User: What surface does this antibody Fv cover on its target, a kinesin light chain sequence from Mycena?

Target: MHRLGLTYSHLGEYKKAKDLEVMVLERRTTLLGQDHPDTLRAMGNLAATHSELGDFDKAKELEVTVLEKRTKLLGEDHPDTLSAMGNLAATHSEFRDFDKAKELKVQ

Starting design: VH: DVQLQQSGAELVRPGASVKLSCKASGYTSPINIIHWVKQTPVHGLEWIGAIDINDGETAYSQKFKGKATKTADKSSSTAYMELRSLTSEDSAVYYCTIFRFLEPERDYWGQGTLVTVSS VL: DIVMTQSPKSMSMSVGERVTLSCKASENVYKYLSWYQQKPEQSPKLLIYGVSSRYTGVPDRFTGSGSATDFTLTLSSVQAEDLADYYCGQYSGSPLTFGAGTKLELK

The two are predicted to dock like this:
């Protein structure tokens, strides 16, 4: 409930951040490739902004990509891979809270 | 309207070099990245690399690093690609394009430049 | 390099028929798969990005689907203006790579 109200009040800021982060991600994908650490970091940033906008499906897609690529490139136990696991878990938790809040509003 | 105008067809000899151009007009996006793509009947579409017209930063497919050199002129919004030490395998249509592939709003391709390498 | 394998190489169809084109990647490309259409004497044009998202102006008879390594482009009812070469391309790995194409011809 509070995230939905808070997200609306900051919607313009997050939409602007999203537009910039898409541009950064497209540039880094082109110049460095998606496997590059800086490109994976840009994916994570865009995923976080999608979560703030309530676009949890898009956030999850990006976070799954980051987790799977880091697992392949760095291994399961690498700190950056563990960070990606945490980010995906946080997005799942936020989606669950959003669903619960939406359910209560209907009732 | 956005337009990518490419230089005209080239007929060149083996061992020579050729410099292709791609002029962007009407494009107002804050990202000015021009991609180059080679097309042949045998290999289909092959990504050569890209250049950011604004700062000259480049990326190359590993296959093309010794073959292609990309430059740009920001003031004329023109990207260039020089192909050196030409062989018959370099005979192709070469496209420039503006890819926006994550959340594309516009898809723009030049008309293509035919390069024919013949003895 | 990620190898993109398209099948069939060519296909002859009558107007109104349903067509399914295959694109297979040599490794996981996640959701980073696009489809392009190229008519004779023309440049390629984007049809589908992100596996299933239609580019602006693309008719809804074009449907992209698939995941990981196996992708399809489906035309629900082929029109005369759909006769072209079709290419898939991936932007998950570097370099960007494309399939060899499928030629769709009028029977």
């Amino acid at each position: 409930m509070h995230r939905l109200g808070l997200t609306y009040s900051h919607l313009g800021e997050y939409k602007k951040a999203k537009d910039l982060e898409v541009m950064v991600l497209e540039r880094r994908t082109t110049l460095l490739g998606q496997d590059h650490p800086d490109t994976l970091r840009a994916m994570g940033n865009l995923a976080a902004t999608h979560s703030e906008l309530g676009d949890f499906d898009k956030a999850k897609e990006l976070e799954v990509t980051v987790l799977e690529k880091r697992t392949k490139l760095l291994g399961e136990d690498h700190p950056d891979t563990l960070s990606a696991m945490g980010n995906l878990a946080a997005t799942h938790s936020e989606f669950r809270d959003f669903d619960k809040a939406k359910e209560l509003k209907v009732q | 309207d956005v337009q990518l105008q490419q230089s005209g067809a080239e007929l060149v000899r083996p061992g020579a070099s050729v410099k292709l151009s791609c002029k962007a007009s009407g494009y107002t996006s804050p990202i000015n990245i021009i991609h180059w793509v080679k097309q042949t009947p045998v290999h289909g579409l092959e990504w050569i690399g890209a250049i950011d017209i604004n700062d000259g930063e480049t990326a190359y497919s590993q296959k093309f690093k010794g073959k292609a050199t990309k430059t740009a002129d920001k003031s004329s919004s023109t990207a260039y690609m020089e192909l050196r030490s030409l062989t018959s395998e370099d005979s192709a249509v070469y496209y420039c394009t503006i890819f926006r592939f994550l959340e594309p709003e516009r898809d723009y391709w030049g008309q293509g430049t035919l390069v024919t390498v013949s003895s | 390099d990620i190898v993109m394998t398209q099948s069939p190489k060519s296909m002859s169809m009558s107007v109104g028929e349903r067509v399914t084109l295959s694109c297979k990647a040599s490794e996981n490309v996640y959701k980073y798969l696009s489809w392009y259409q190229q008519k004779p004497e023309q440049s390629p044009k984007l049809l589908i990005y992100g596996v299933s998202s239609r580019y602006t102006g693309v008719p809804d008879r074009f449907t992209g689907s698939g995941s990981a390594t196996d992708f399809t482009l489906t035309l629900s009812s082929v029109q005369a203006e759909d006769l072209a070469d079709y290419y898939c391309g991936q932007y998950s790995g570097s370099p960007l790579t494309f399939g060899a194409g499928t030629k769709l011809e009028l029977k």

Expert: It covers two helical stretches, roughly Val22 to Leu32 and Glu61 to Lys72, and the loop carrying Gln34. The heavy chain (HC) mainly meets the first stretch, the light chain (LC) the second. Binder residues are labelled HC or LC and numbered sequentially along each chain; unlabelled residues are the target's. All structures and outcomes here are computed, not measured. Each trial is compared with the reference, the best design so far.

User: The first trial puts asparagine in place of HC Asp52, proline in place of HC Ala59 and glycine in place of LC Tyr32. Is that a stronger or weaker candidate?

Expert: Far weaker, by prediction, with no reliable binding pose. In the reference, HC Asp52 forms a salt bridge with Arg27, HC Ala59 touches Leu31, and LC Tyr32 contacts Gln34 and hydrogen-bonds to Thr65. Losing the charge or the ring could each matter.

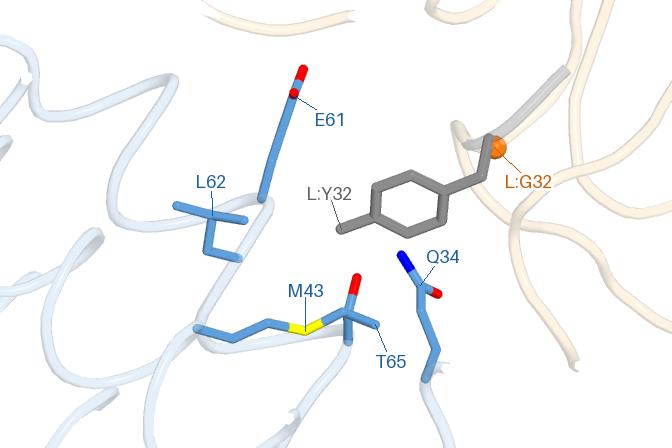
Glycine in place of LC Tyr32, overlaid on the reference pose near Gln34 and Thr65, with the old side chain gray, the new orange and target residues blue. In every panel, a dashed line is a polar contact in that particular model; the text counts only contacts that most of the models share.

User: What is the expected outcome of alanine in place of HC Ile31, lysine in place of HC Arg100 and aspartate in place of LC Tyr30?

Expert: Likely much impaired, again without a dependable pose. HC Ile31 normally covers Met23, HC Arg100 pairs with Glu26, and LC Tyr30 lies along Thr65, Glu68 and Lys69. Aspartate might repel Glu68, but no substitution is isolated.

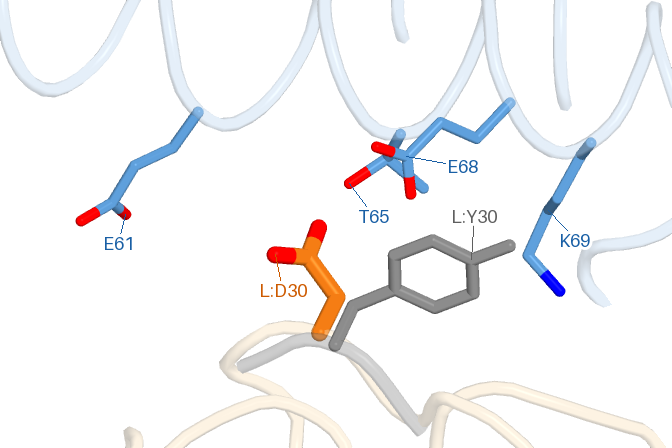
Aspartate in place of LC Tyr30, overlaid on the reference pose near Thr65, Glu68 and Lys69.

User: Which way does binding move with arginine in place of HC Pro30 and tyrosine in place of HC Glu103?

Expert: Upward, in the prediction, so both enter the reference. HC Arg30 keeps the Met23 contact. HC Tyr103 gives up a salt bridge to Lys18 and a backbone hydrogen bond to Glu26, and only grazes Val22 and Glu26. HC Ile31 now reaches Glu26, but the contacts don't clearly explain the gain.

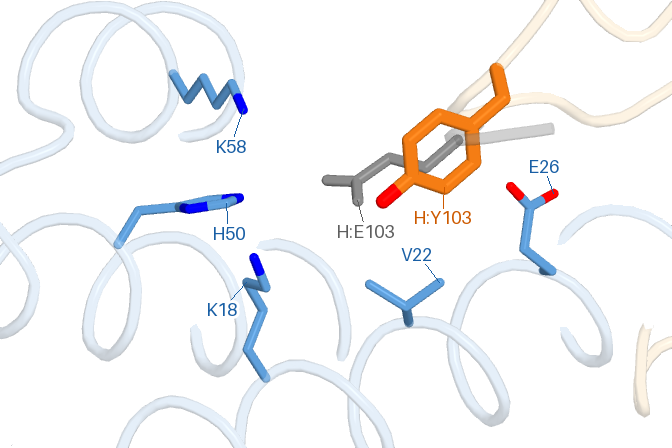
Tyrosine in place of HC Glu103, near Lys18, Val22 and Glu26.

User: Would threonine in place of HC Asp52, isoleucine in place of HC Arg100 and proline in place of LC Tyr32 loosen the hold?

Expert: Yes, the predicted hold loosens sharply, and no credible pose emerges. These side chains cannot recreate the salt bridges to Arg27 and Glu26 or the hydrogen bond to Thr65. Which loss matters most is unresolved.

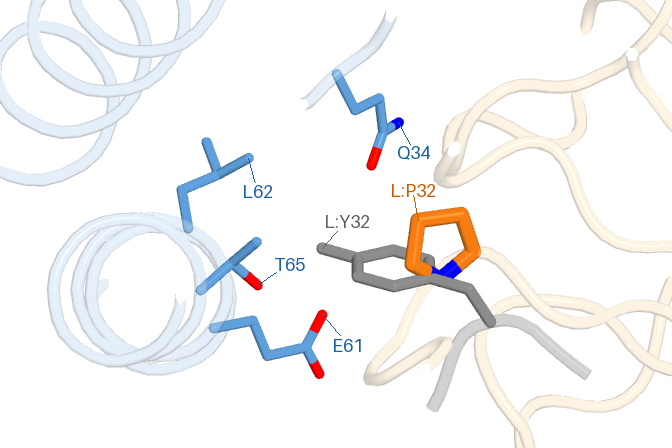
Proline in place of LC Tyr32, near Gln34 and Thr65.

User: Take isoleucine in place of HC Thr28, glutamate in place of HC Leu102 and phenylalanine in place of LC Tyr32. Improvement or liability?

Expert: A large predicted liability. HC position 28 stays off the interface. HC Leu102 nestles among Val22, Leu25, Glu26 and Leu46, with a backbone hydrogen bond to Glu26; glutamate retains only Val22. A charge probably suits this greasy patch poorly, though LC Phe32 also loses the Thr65 hydrogen bond.

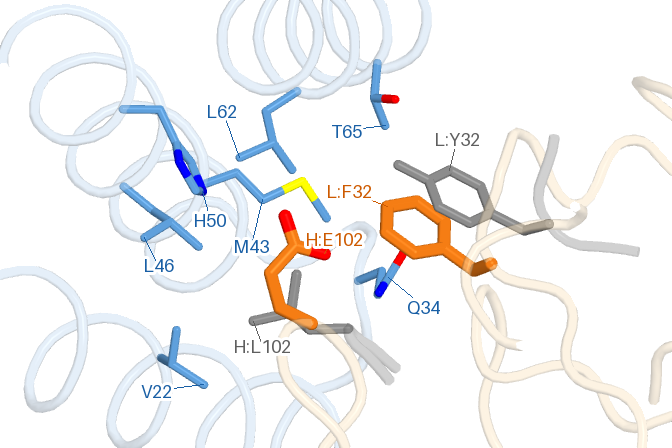
Glutamate in place of HC Leu102 and phenylalanine in place of LC Tyr32, with Val22, Leu46 and Thr65.

User: What would you expect from leucine in place of LC Ser92?

Expert: Expect much weaker binding. Serine hydrogen-bonds to Lys69 through backbone and side chain, whereas leucine simply rests against Gln34 and Lys69. LC Ser94 also loses a backbone hydrogen bond to Gln34. With these neighbours, the added packing apparently fails to repay the lost bonds.

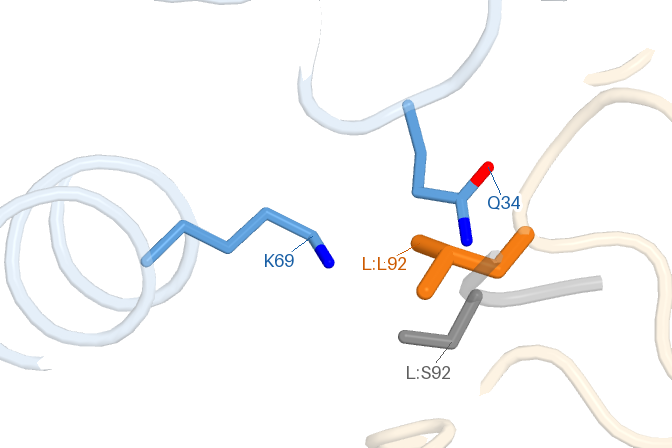
Leucine in place of LC Ser92, beside Gln34 and Lys69.

User: Does threonine in place of HC Ile31 make a stronger or weaker candidate?

Expert: Weaker, the prediction suggests. Isoleucine lies against Met23 and Glu26, while the smaller, more polar threonine just brushes Met23. HC Leu102 also loses Leu46. Isoleucine's nonpolar shape seems to fit here.

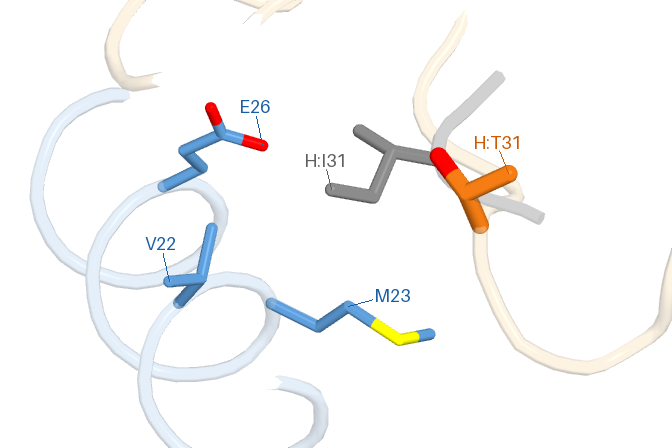
Threonine in place of HC Ile31, near Met23 and Glu26.

User: Give the expected outcome of isoleucine in place of HC Leu102, arginine in place of HC Tyr103 and leucine in place of LC Tyr30.

Expert: Likely comparable to the reference, which stays. HC Ile102 keeps Leu25 and Glu26 but loses Val22 and Leu46. HC Arg103 brings positive charge near Lys58. LC Leu30 trades Lys69 for Thr65 and keeps Glu68. Gains and losses may be cancelling.

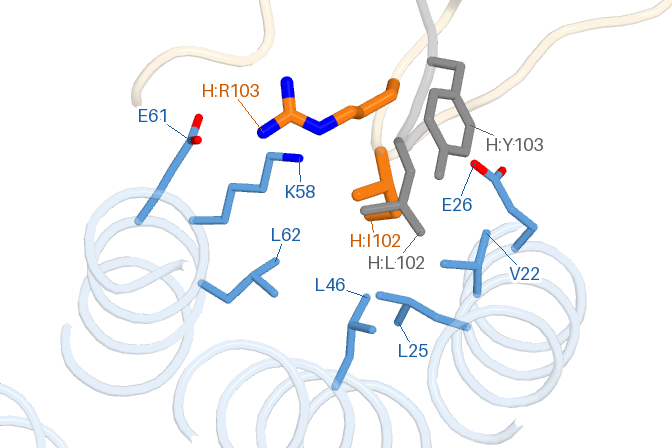
Isoleucine in place of HC Leu102 and arginine in place of HC Tyr103, with Leu25, Glu26 and Lys58.

User: In which direction does binding go with arginine in place of HC Ile33, glutamine in place of HC Tyr103 and alanine in place of LC Gly93?

Expert: Steeply downward, as modelled, with no trustworthy pose. HC Ile33 sits against Thr30, while the other replaced residues touch the target lightly. A long cation near Arg27 is a plausible culprit, but is not tested alone.

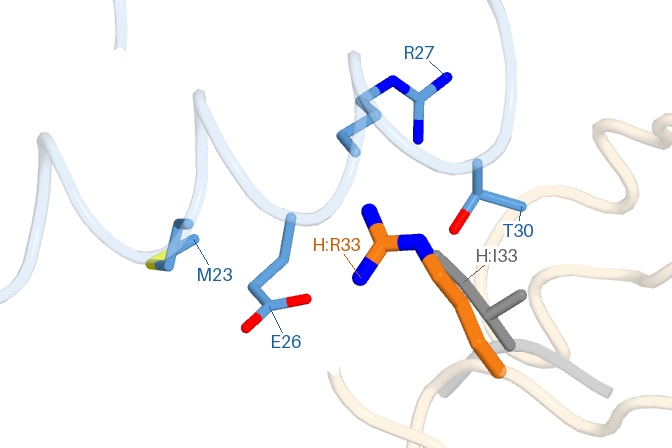
Arginine in place of HC Ile33, near Arg27 and Thr30.

User: Would serine in place of HC Asp52 and phenylalanine in place of LC Tyr91 loosen the hold?

Expert: Yes, it is predicted to loosen. The Arg27 salt bridge becomes a hydrogen bond, and LC position 91 loses its backbone hydrogen bond to Gln34. A neutral hydroxyl may be a poorer partner for arginine, though either substitution could be responsible.

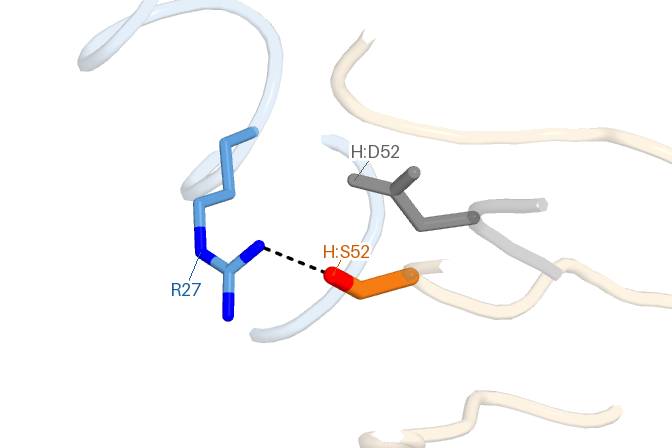
Serine in place of HC Asp52, beside Arg27.

User: Do tyrosine in place of HC Ile31, leucine in place of LC Glu27 and asparagine in place of LC Gly93 help, or are they a liability?

Expert: Together, a predicted liability. HC Tyr31 keeps Glu26 but loses Met23, and LC Leu27 cannot form the salt bridge to Lys72. LC Asn93 adds hydrogen bonds to Gln34 and Asp35, apparently without making up the difference.

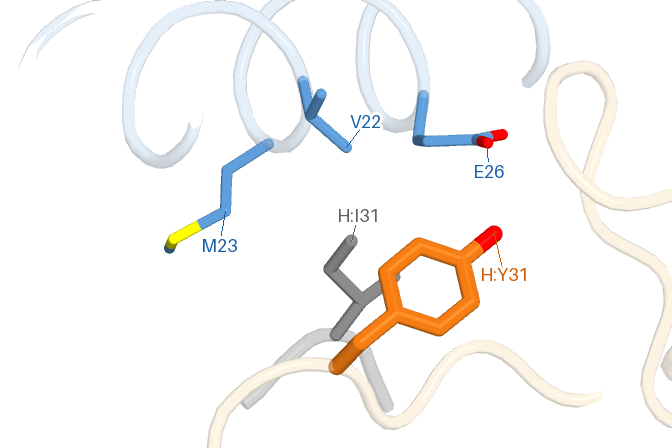
Tyrosine in place of HC Ile31, near Met23 and Glu26.

User: What should I expect from tyrosine in place of HC Arg30 and phenylalanine in place of LC Tyr32?

Expert: Expect weaker binding. HC Tyr30 hardly reaches Met23. LC Phe32 touches Gln34, Met43 and Thr65 but lacks the hydroxyl that bonds to Thr65. Each variant lacking that hydroxyl fares worse, which suggests it matters, although other substitutions always accompany the loss.

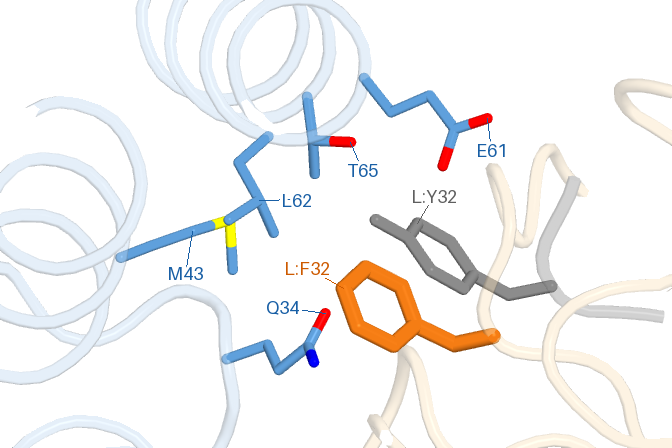
Phenylalanine in place of LC Tyr32, with Gln34, Met43 and Thr65.

User: Is a variant with lysine in place of LC Tyr91 and asparagine in place of LC Leu96 stronger or weaker?

Expert: Weaker, going by the prediction. LC position 91 again loses its backbone bond to Gln34, and LC Asn96 loses leucine's faint contact there. HC Arg100 and HC Leu102 lose contacts with Glu26 too, so the replaced residues may help support the neighbouring HC loop.

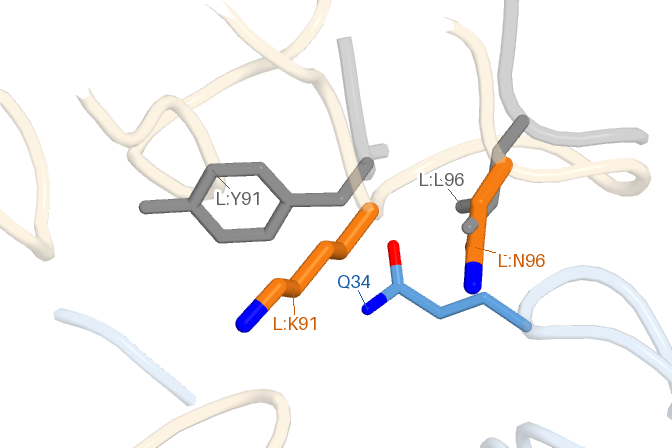
Lysine in place of LC Tyr91 and asparagine in place of LC Leu96, near Gln34.

User: What is the expected outcome of leucine in place of LC Tyr30 on its own?

Expert: Likely improved, and this becomes the reference. Tyrosine lies against Glu68 and Lys69; leucine contacts Thr65 and Glu68, perhaps fitting the helix more snugly. This hints that the HC substitutions accompanying it earlier offset its benefit.

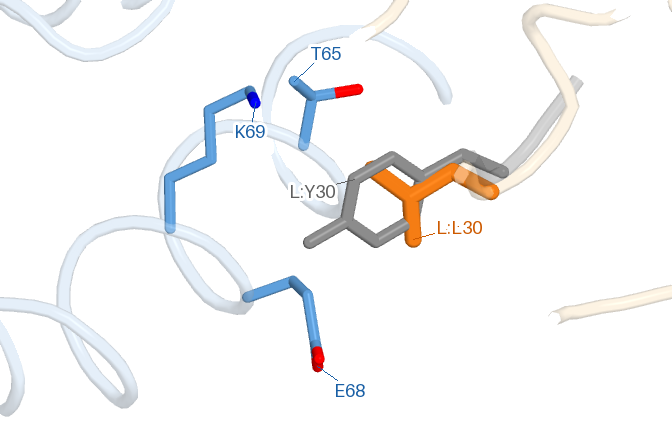
Leucine in place of LC Tyr30, with Thr65, Glu68 and Lys69.

User: Which way does binding shift with tyrosine in place of HC Arg100, leucine in place of LC Ser92 and tyrosine in place of LC Leu96?

Expert: Upward, as computed, and all three are carried forward. HC Tyr100 stays against Glu26 without the salt bridge. LC Leu92 again trades hydrogen bonds for contact with Gln34 and Lys69. LC Tyr96 reaches Thr30, touching it and hydrogen-bonding to it. That may contribute, but the credit belongs to the set. LC Leu92 does badly alone in the earlier reference, so its effect seems to depend on context.

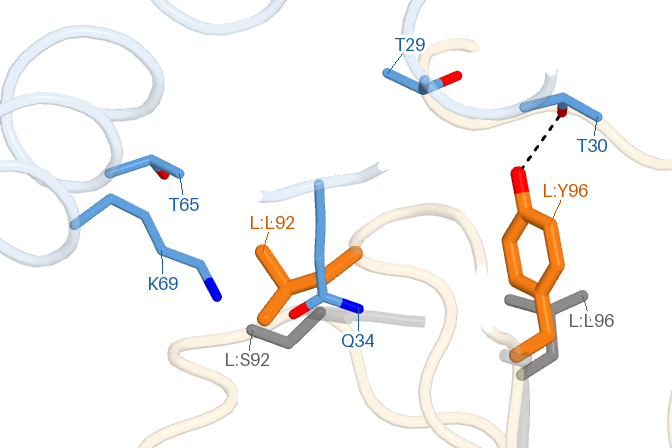
Leucine in place of LC Ser92 and tyrosine in place of LC Leu96, with Thr30, Gln34 and Lys69.

User: Would threonine in place of LC Ser94 loosen the hold?

Expert: Yes, greatly, according to the prediction. LC Ser94 makes backbone-to-backbone hydrogen bonds with Thr29 and Gln34, and also bonds to Thr30's backbone. Threonine keeps only a backbone bond to Gln34. Its extra methyl probably crowds this close approach to the end of the helix.

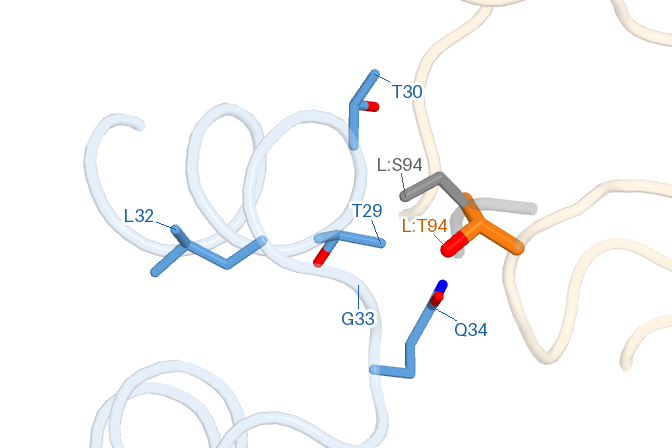
Threonine in place of LC Ser94, near Thr29, Thr30 and Gln34.

User: Is arginine in place of LC Lys31 an improvement or a liability?

Expert: Neither; it is predicted to be neutral, and lysine stays. The salt bridge to Glu61 disappears, and arginine finds no lasting contact, while LC Tyr32 picks up Glu61. That bridge appears dispensable.

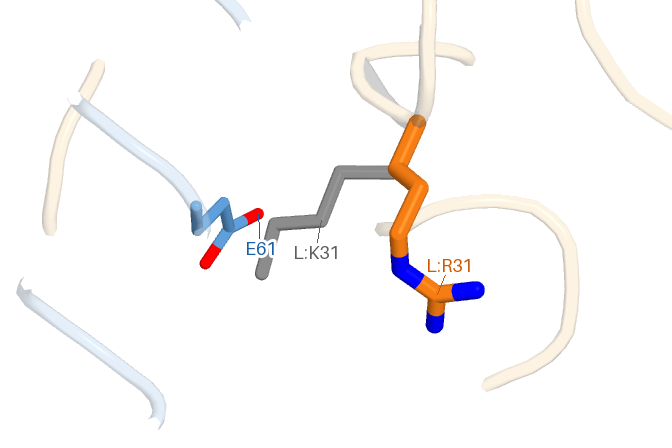
Arginine in place of LC Lys31, near Glu61.

User: What would you expect from glutamate in place of HC Asp52, glutamate in place of HC Phe101 and phenylalanine in place of LC Tyr96?

Expert: Expect far weaker binding. HC Glu52 preserves the Arg27 salt bridge. HC Glu101 hydrogen-bonds to Thr29 but loses phenylalanine's contacts with Leu25 and Met43 and its backbone bond to Glu26. LC Phe96 still touches Thr30, without the hydrogen bond. Charge in a nonpolar site is a likely cause, though not an isolated one.

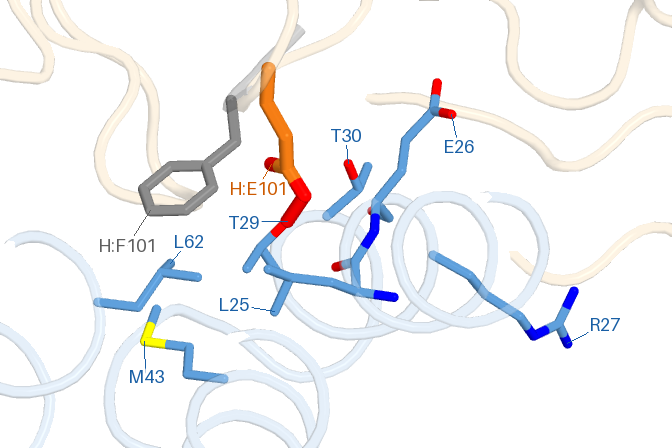
Glutamate in place of HC Phe101, with Leu25, Thr29 and Met43.

User: Which design is best overall, and what does this target want?

Expert: The best carries HC Arg30, HC Tyr100, HC Tyr103, LC Leu30, LC Leu92 and LC Tyr96. It is predicted to bind far better than the start, with a confidently modelled interface.

Final design: VH: DVQLQQSGAELVRPGASVKLSCKASGYTSRINIIHWVKQTPVHGLEWIGAIDINDGETAYSQKFKGKATKTADKSSSTAYMELRSLTSEDSAVYYCTIFYFLYPERDYWGQGTLVTVSS VL: DIVMTQSPKSMSMSVGERVTLSCKASENVLKYLSWYQQKPEQSPKLLIYGVSSRYTGVPDRFTGSGSATDFTLTLSSVQAEDLADYYCGQYLGSPYTFGAGTKLELK

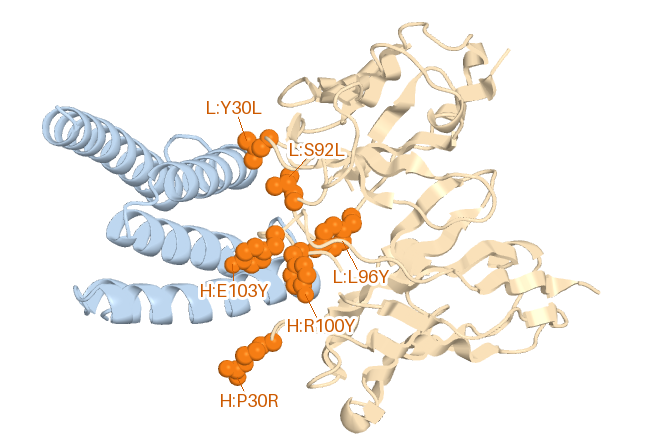
The final complex, with the target pale blue, the binder pale orange and side chains that differ from the start as orange spheres.

The predictions favor nonpolar side chains at the centre: HC Phe101 and HC Leu102 over Val22, Leu25, Met43 and Leu46, with their backbones bonded to Glu26, and HC Ile31 on Met23. Around them, they favor HC Asp52 and HC Asp55 facing Arg27, leucine at LC position 30, and tyrosine hydroxyls from LC positions 32 and 96 to Thr65 and Thr30. LC position 94 is best left as a small serine.

The clearest things to avoid are threonine at LC position 94 or HC position 31, and LC Leu92 without its accompanying substitutions. Combined trials also caution against charge at HC positions 33, 101 and 102. Salt bridges to Lys18, Glu26 and Glu61 appear optional, so the predictions favor close fit and preserved hydrogen bonds over pairing every charge.